The target is the tRNA threonylcarbamoyladenosine biosynthesis protein TsaE.

Target sequence: MLTATEDVLDDLPAFDARARAFARTLRRGDVVALAGPLGAGKTTFVRAVVAALHGSDATVSSPTFVFRQRYDPPPGADAPPVEHVDLYRIEDPAAELPDLALDEAFAPDRIALVEWPERAPGWLPPDRIEVTIAGAGDDPRTVRISAPPRRRP

Starting nanobody, numbered sequentially along the chain: EVQVVESGGGLVQPGGSLRLSCAASGFTSGSYVLAMGWYRQAPGNQHERVAIIFFEDMTIYPDSVKGRFTISRDNAKNTGYLQMNSLKSEDTAVYYCAADISSDPDYSYWGQGTQVTVSS

The structures and binding outcomes here are all predictions, with no laboratory measurement behind them.

Trial 1 makes S108D in the binder's CDR3, which is predicted to diminish binding sharply. The serine rests against target P126 and hydrogen-bonds to its backbone, whereas the aspartate variant cannot be placed reliably on the target. A carboxylate cannot donate a hydrogen bond as a hydroxyl can, which may be part of the cost. The starting sequence remains the working design.

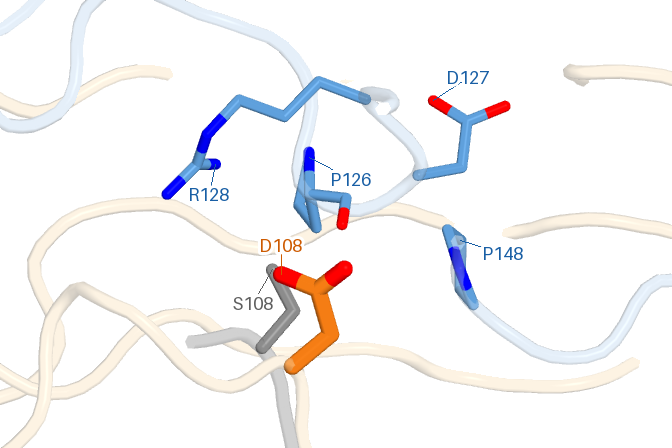
S108D near target P126, D127, R128 and P148, with the old side chain in gray, the new one in orange and target residues in blue. The close-ups each come from a single predicted structure, whose polar contacts are dashed; the text counts only contacts that most of the models share.

In trial 2, S108N is predicted to be strongly deleterious. No dependable complex emerges to show what replaces the serine's contacts with target P126. Asparagine is uncharged and can donate hydrogen bonds, so negative charge alone cannot explain both losses, and side-chain geometry may matter. The edit is dropped.

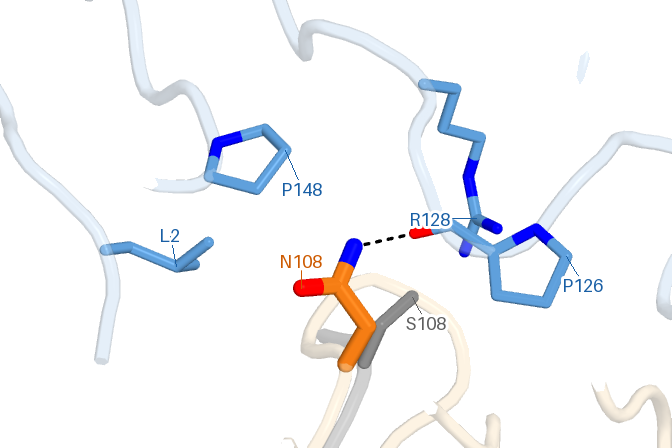
S108N beside target L2, P126, R128 and P148.

Trial 3 moves to CDR2 with I60R, and predicted binding falls steeply. The isoleucine lies against target D103 and F106, but with arginine the binding mode is uncertain. Although pairing with D103 looks plausible on paper, a long, charged side chain may be a poor substitute for a compact hydrophobic one here. The binder keeps I60.

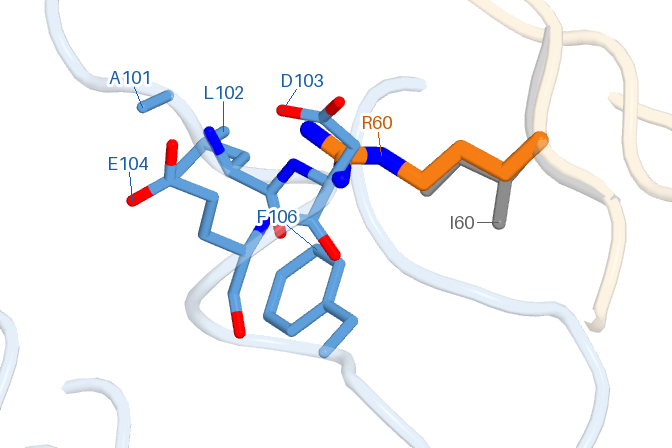
I60R laid onto the earlier design's pose, near target L102, D103, E104 and F106.

S108H, in trial 4, is predicted to boost binding. Histidine keeps both the packing against target P126 and the hydrogen bond to its backbone, and it also reaches target R128. The flat imidazole ring seems to add contact surface while still doing the serine's polar job. S108H enters the working design.

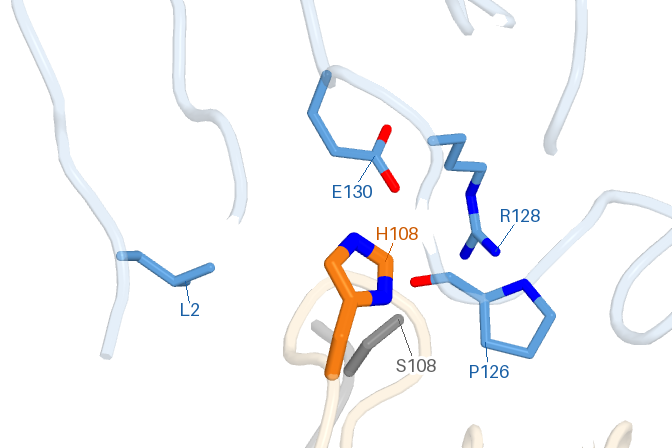
S108H with target L2, P126, R128 and E130.

Trial 5 tests F54L in CDR2, an edit predicted to be deleterious. The phenylalanine spans a hydrophobic patch formed by target F106, W123, L124 and P125, and leucine no longer reaches P125. Nearby, binder M58 gains contact with target D103, while binder E56 loses target A94. The smaller side chain probably covers the patch less fully, and F54 stays.

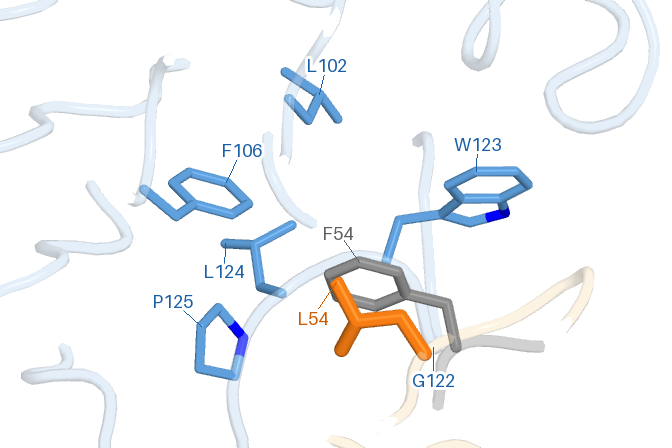
F54L among target F106, W123, L124 and P125.

For trial 6, D100V in CDR3 is predicted to diminish binding greatly. The aspartate sits against target P126 and forms a salt bridge with target R128. The valine variant yields no trustworthy arrangement, so its contacts are unknown, but a nonpolar side chain cannot supply that charge pair. This is a likely cause of the loss, and the edit is set aside.

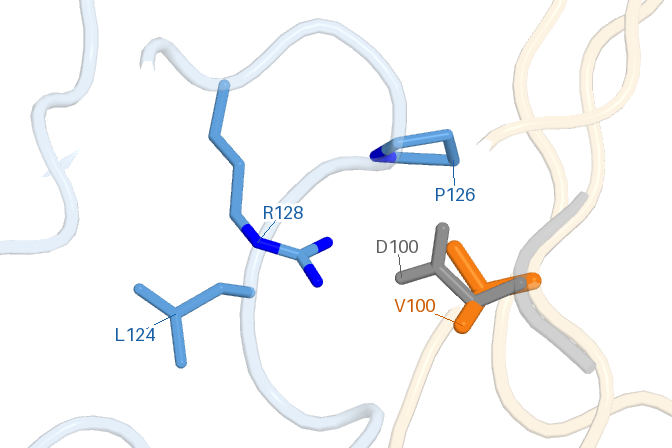
D100V near target L124, P126 and R128.

Trial 7, D100E, is predicted to be highly deleterious. Glutamate retains the charge that pairs the aspartate with target R128, yet the variant has no convincing placement. Its extra methylene may carry the carboxylate out of position, which suggests that reach matters along with charge. The working design is unchanged.

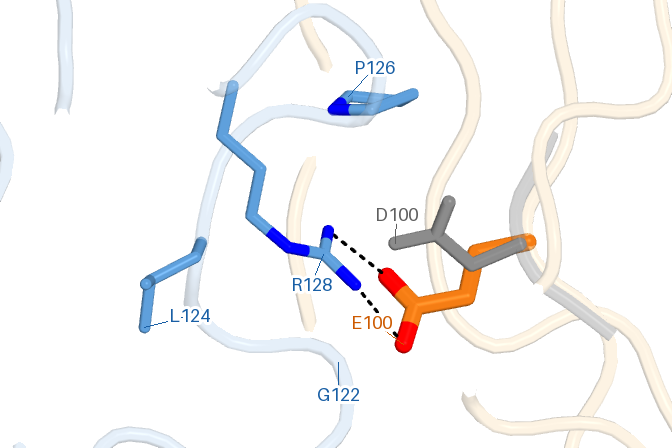
D100E alongside target G122, L124, P126 and R128.

In trial 8, the CDR2 edit F55I is predicted to be beneficial. Both residues touch target G122 and W123 and make a main-chain hydrogen bond with the G122 backbone. Elsewhere, binder I60 loses contact with target F106. These contacts do not explain the gain, though an aromatic ring appears unnecessary at this position. F55I is carried forward with S108H.

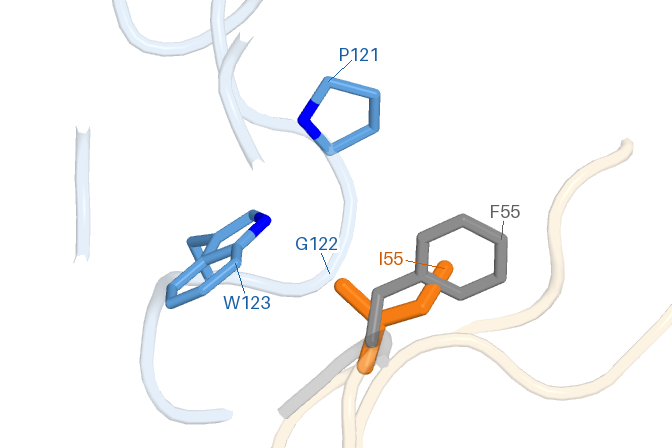
F55I next to target P121, G122 and W123.

Trial 9 introduces D100A, with a large predicted loss of binding. Alanine removes the carboxylate that engages target R128, and the resulting complex is too uncertain to interpret. So small a residue is unlikely to crowd target P126, which points toward the missing polar interaction as the problem. The binder retains D100.

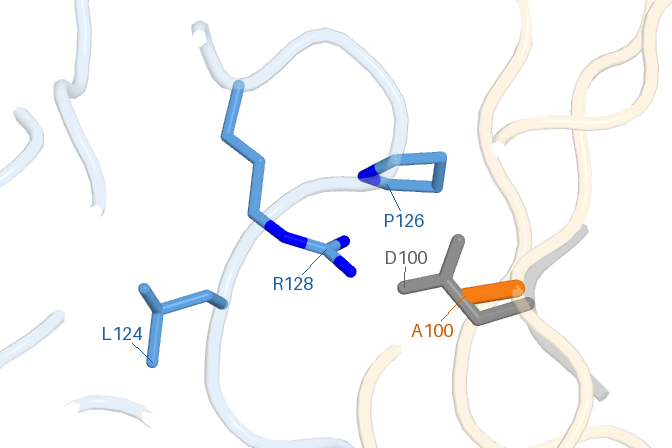
D100A with target L124, P126 and R128.

D100T, the edit in trial 10, is predicted to diminish binding, though less severely than the earlier replacements here. Threonine trades the salt bridge to target R128 for a hydrogen bond and gives up the packing against target P126. Binder A35 also loses target G122, and binder H108 loses a contact it has in the working design with target E130. Keeping a polar link to R128 may soften the loss, but the edit is not kept.

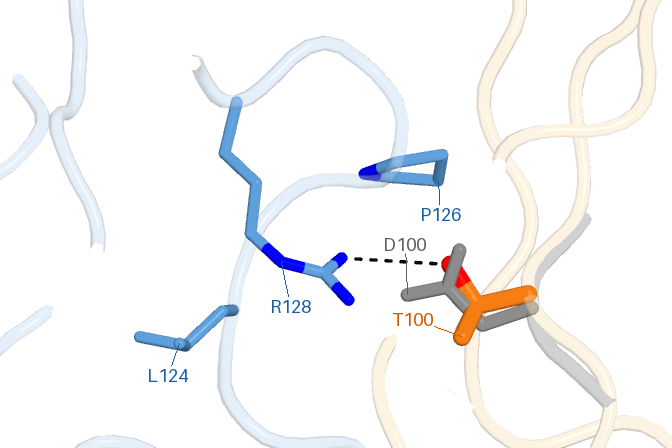
D100T beside target L124, P126 and R128.

Trial 11 makes I52T in CDR2 and is predicted to be neutral. Isoleucine leans on target P125 and P126, which threonine only grazes. In the binder's framework, H47 and Y96 pick up target R150 and W110 picks up target P149, while Y39 loses a hydrogen bond to target D127 and Q41 lets go of target R151 and R152. The gains and losses may roughly cancel. I52 stays in the working design.

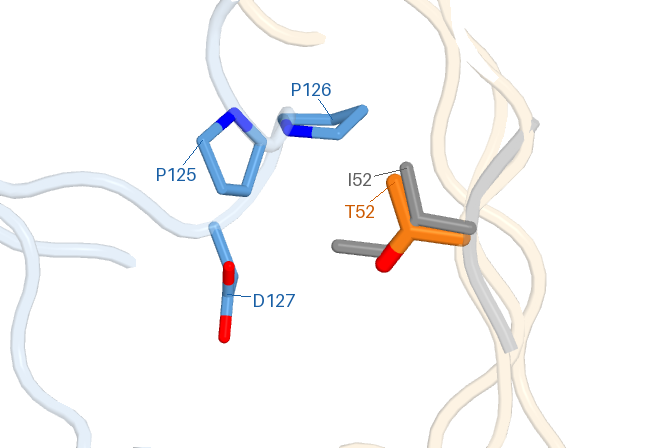
I52T near target P125, P126 and D127.

Trial 12 turns to CDR1 with L34D, which is predicted to be strongly deleterious. Leucine covers target P121 and G122, whereas aspartate touches only G122. Binder H47 shifts from target R152 to R150, and binder H108 no longer packs against target E130. Putting a charge where a nonpolar side chain meets a proline ring probably sacrifices packing and adds a desolvation cost. The edit is discarded.

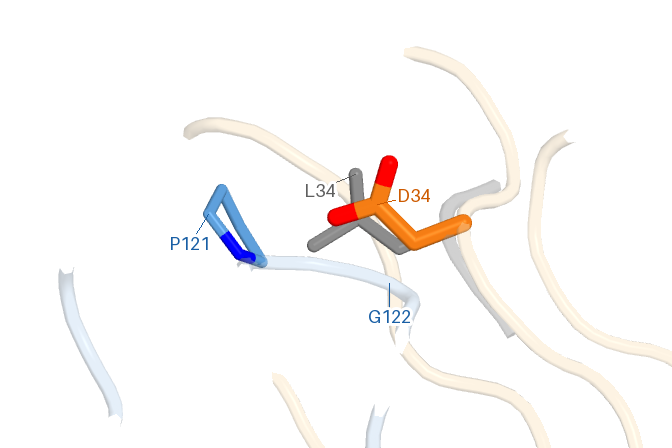
L34D next to target P121 and G122.

In trial 13, A35V in CDR1 is predicted to boost binding. Valine contacts the same target residues as alanine, G122 and P126, and its extra methyl groups may fill the space between them more snugly. The gain comes even though binder N45 loses a backbone hydrogen bond to target R151 and binder H47 loses target R152. A35V joins F55I and S108H in the working design.

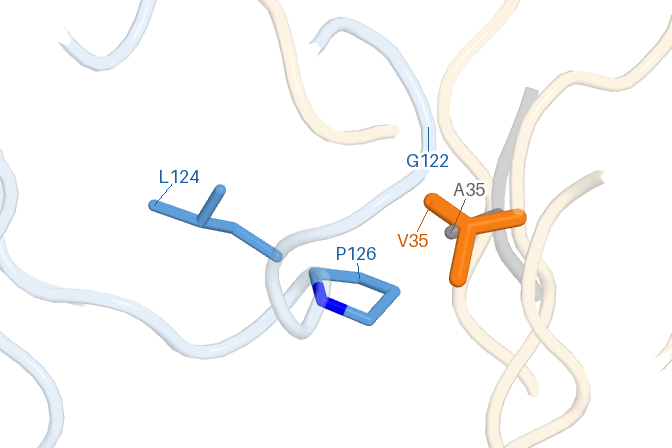
A35V among target G122, L124 and P126.

Trial 14, G37A in CDR1, leaves predicted binding essentially unchanged. The new methyl group settles against target P126, which glycine hardly reaches, but binder I52 loses its own contact with that proline. Binder E56 also loses target A94, while hydrogen bonds appear from binder G44 and N45 to target R151 and from binder H47 to target P149. The edit seems only to redistribute contacts, and G37 is retained.

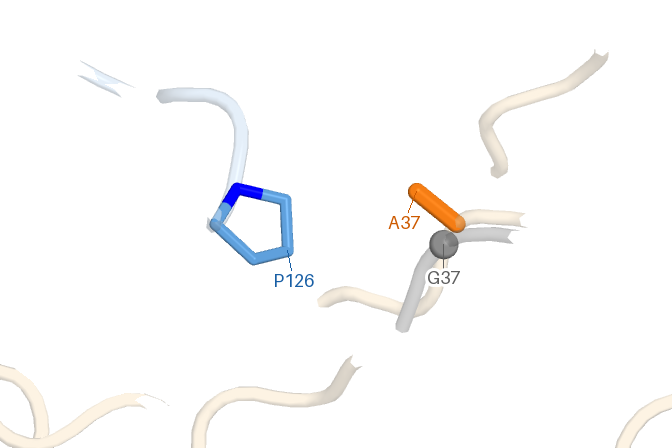
G37A beside target P126.

With F54Y, trial 15 is predicted to diminish binding. Tyrosine preserves the phenylalanine's contacts with target W123, L124 and P125 but loses target F106. The added hydroxyl may sit poorly in this nonpolar patch or nudge the ring aside, so aromatic character alone appears insufficient. The working design keeps F54.

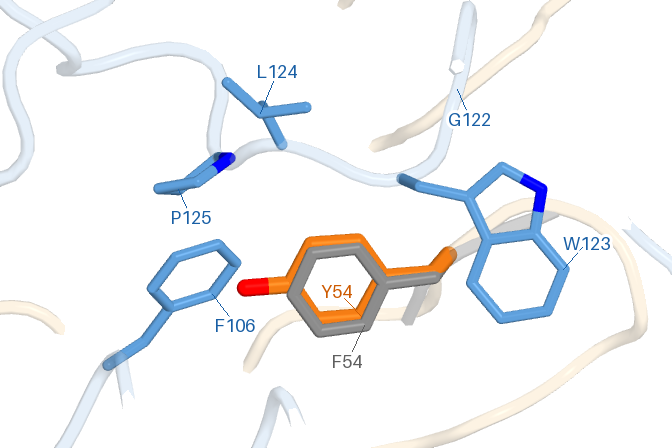
F54Y with target F106, W123, L124 and P125.

Trial 16 repeats F54L, now with A35V+F55I in place, and it is again predicted to be deleterious. Of the target residues that phenylalanine covers, leucine holds only W123, losing F106, L124 and P125. A new backbone hydrogen bond from binder G44 to target R151 apparently does not compensate. Incomplete coverage of the patch fits the result in both backgrounds, and the edit is dropped.

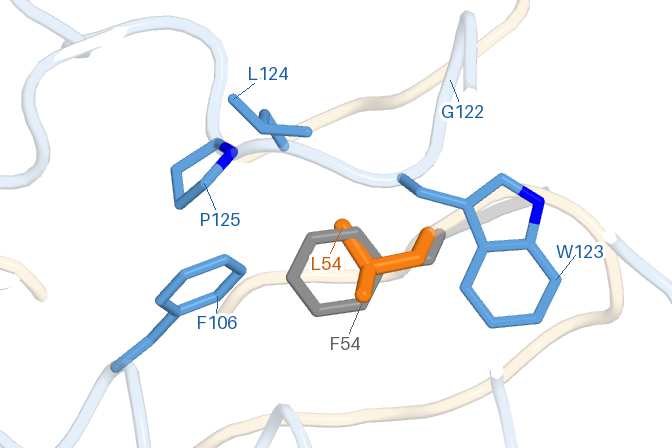
F54L near target F106, G122, W123, L124 and P125.

In trial 17, D100L is predicted to diminish binding severely. The aspartate's contacts with target P126 and R128 give way to a complex with no well-defined orientation. Leucine branches much as aspartate does but is nonpolar, so a similar shape seems to be of little use without a polar group for R128. The edit is not adopted.

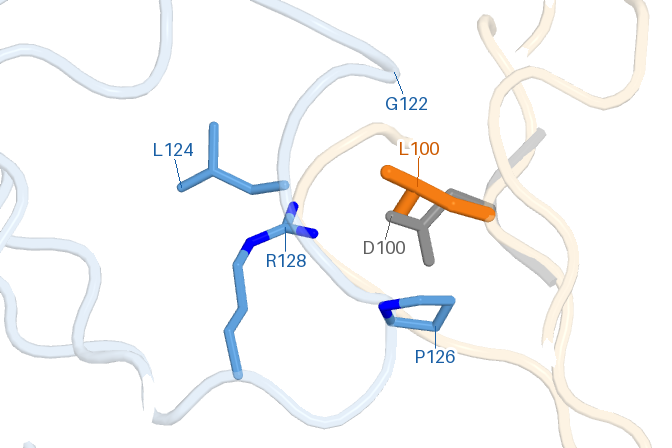
D100L laid onto the earlier design's pose, with target G122, L124, P126 and R128.

The best design of the series carries A35V+F55I+S108H and is predicted to bind far better than the starting nanobody.

Final sequence: EVQVVESGGGLVQPGGSLRLSCAASGFTSGSYVLVMGWYRQAPGNQHERVAIIFIEDMTIYPDSVKGRFTISRDNAKNTGYLQMNSLKSEDTAVYYCAADISSDPDYHYWGQGTQVTVSS

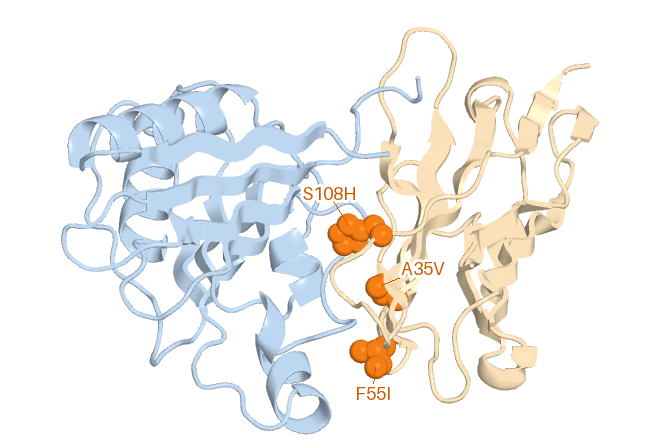
The whole final complex, with the target in pale blue, the binder in pale orange and the side chains that differ from the start as orange spheres.

The predictions favor a binder that follows the TsaE loop from P121 to R128, covering its nonpolar stretch and pairing with its charged end. On the nonpolar side, they prefer binder L34 against target P121 and G122, valine over alanine at binder position 35, and isoleucine over phenylalanine at 55. Position 54 does best with phenylalanine, which spans target F106, W123, L124 and P125.

At the charged end, the predictions favor the short carboxylate of binder D100 opposite target R128. They also favor histidine at binder position 108, which in the final model packs against target P126 and R128 and hydrogen-bonds to the P126 backbone and to target E130. The binder's framework residues Y39, R49 and W110 engage target D127, though no trial tests them.

Threonine at binder position 52 and alanine at 37 are each tolerated without predicted benefit. The changes to avoid, by these predictions, are aspartate at 34, leucine or tyrosine at 54, arginine at 60, aspartate or asparagine at 108, and every tested replacement of D100, even glutamate.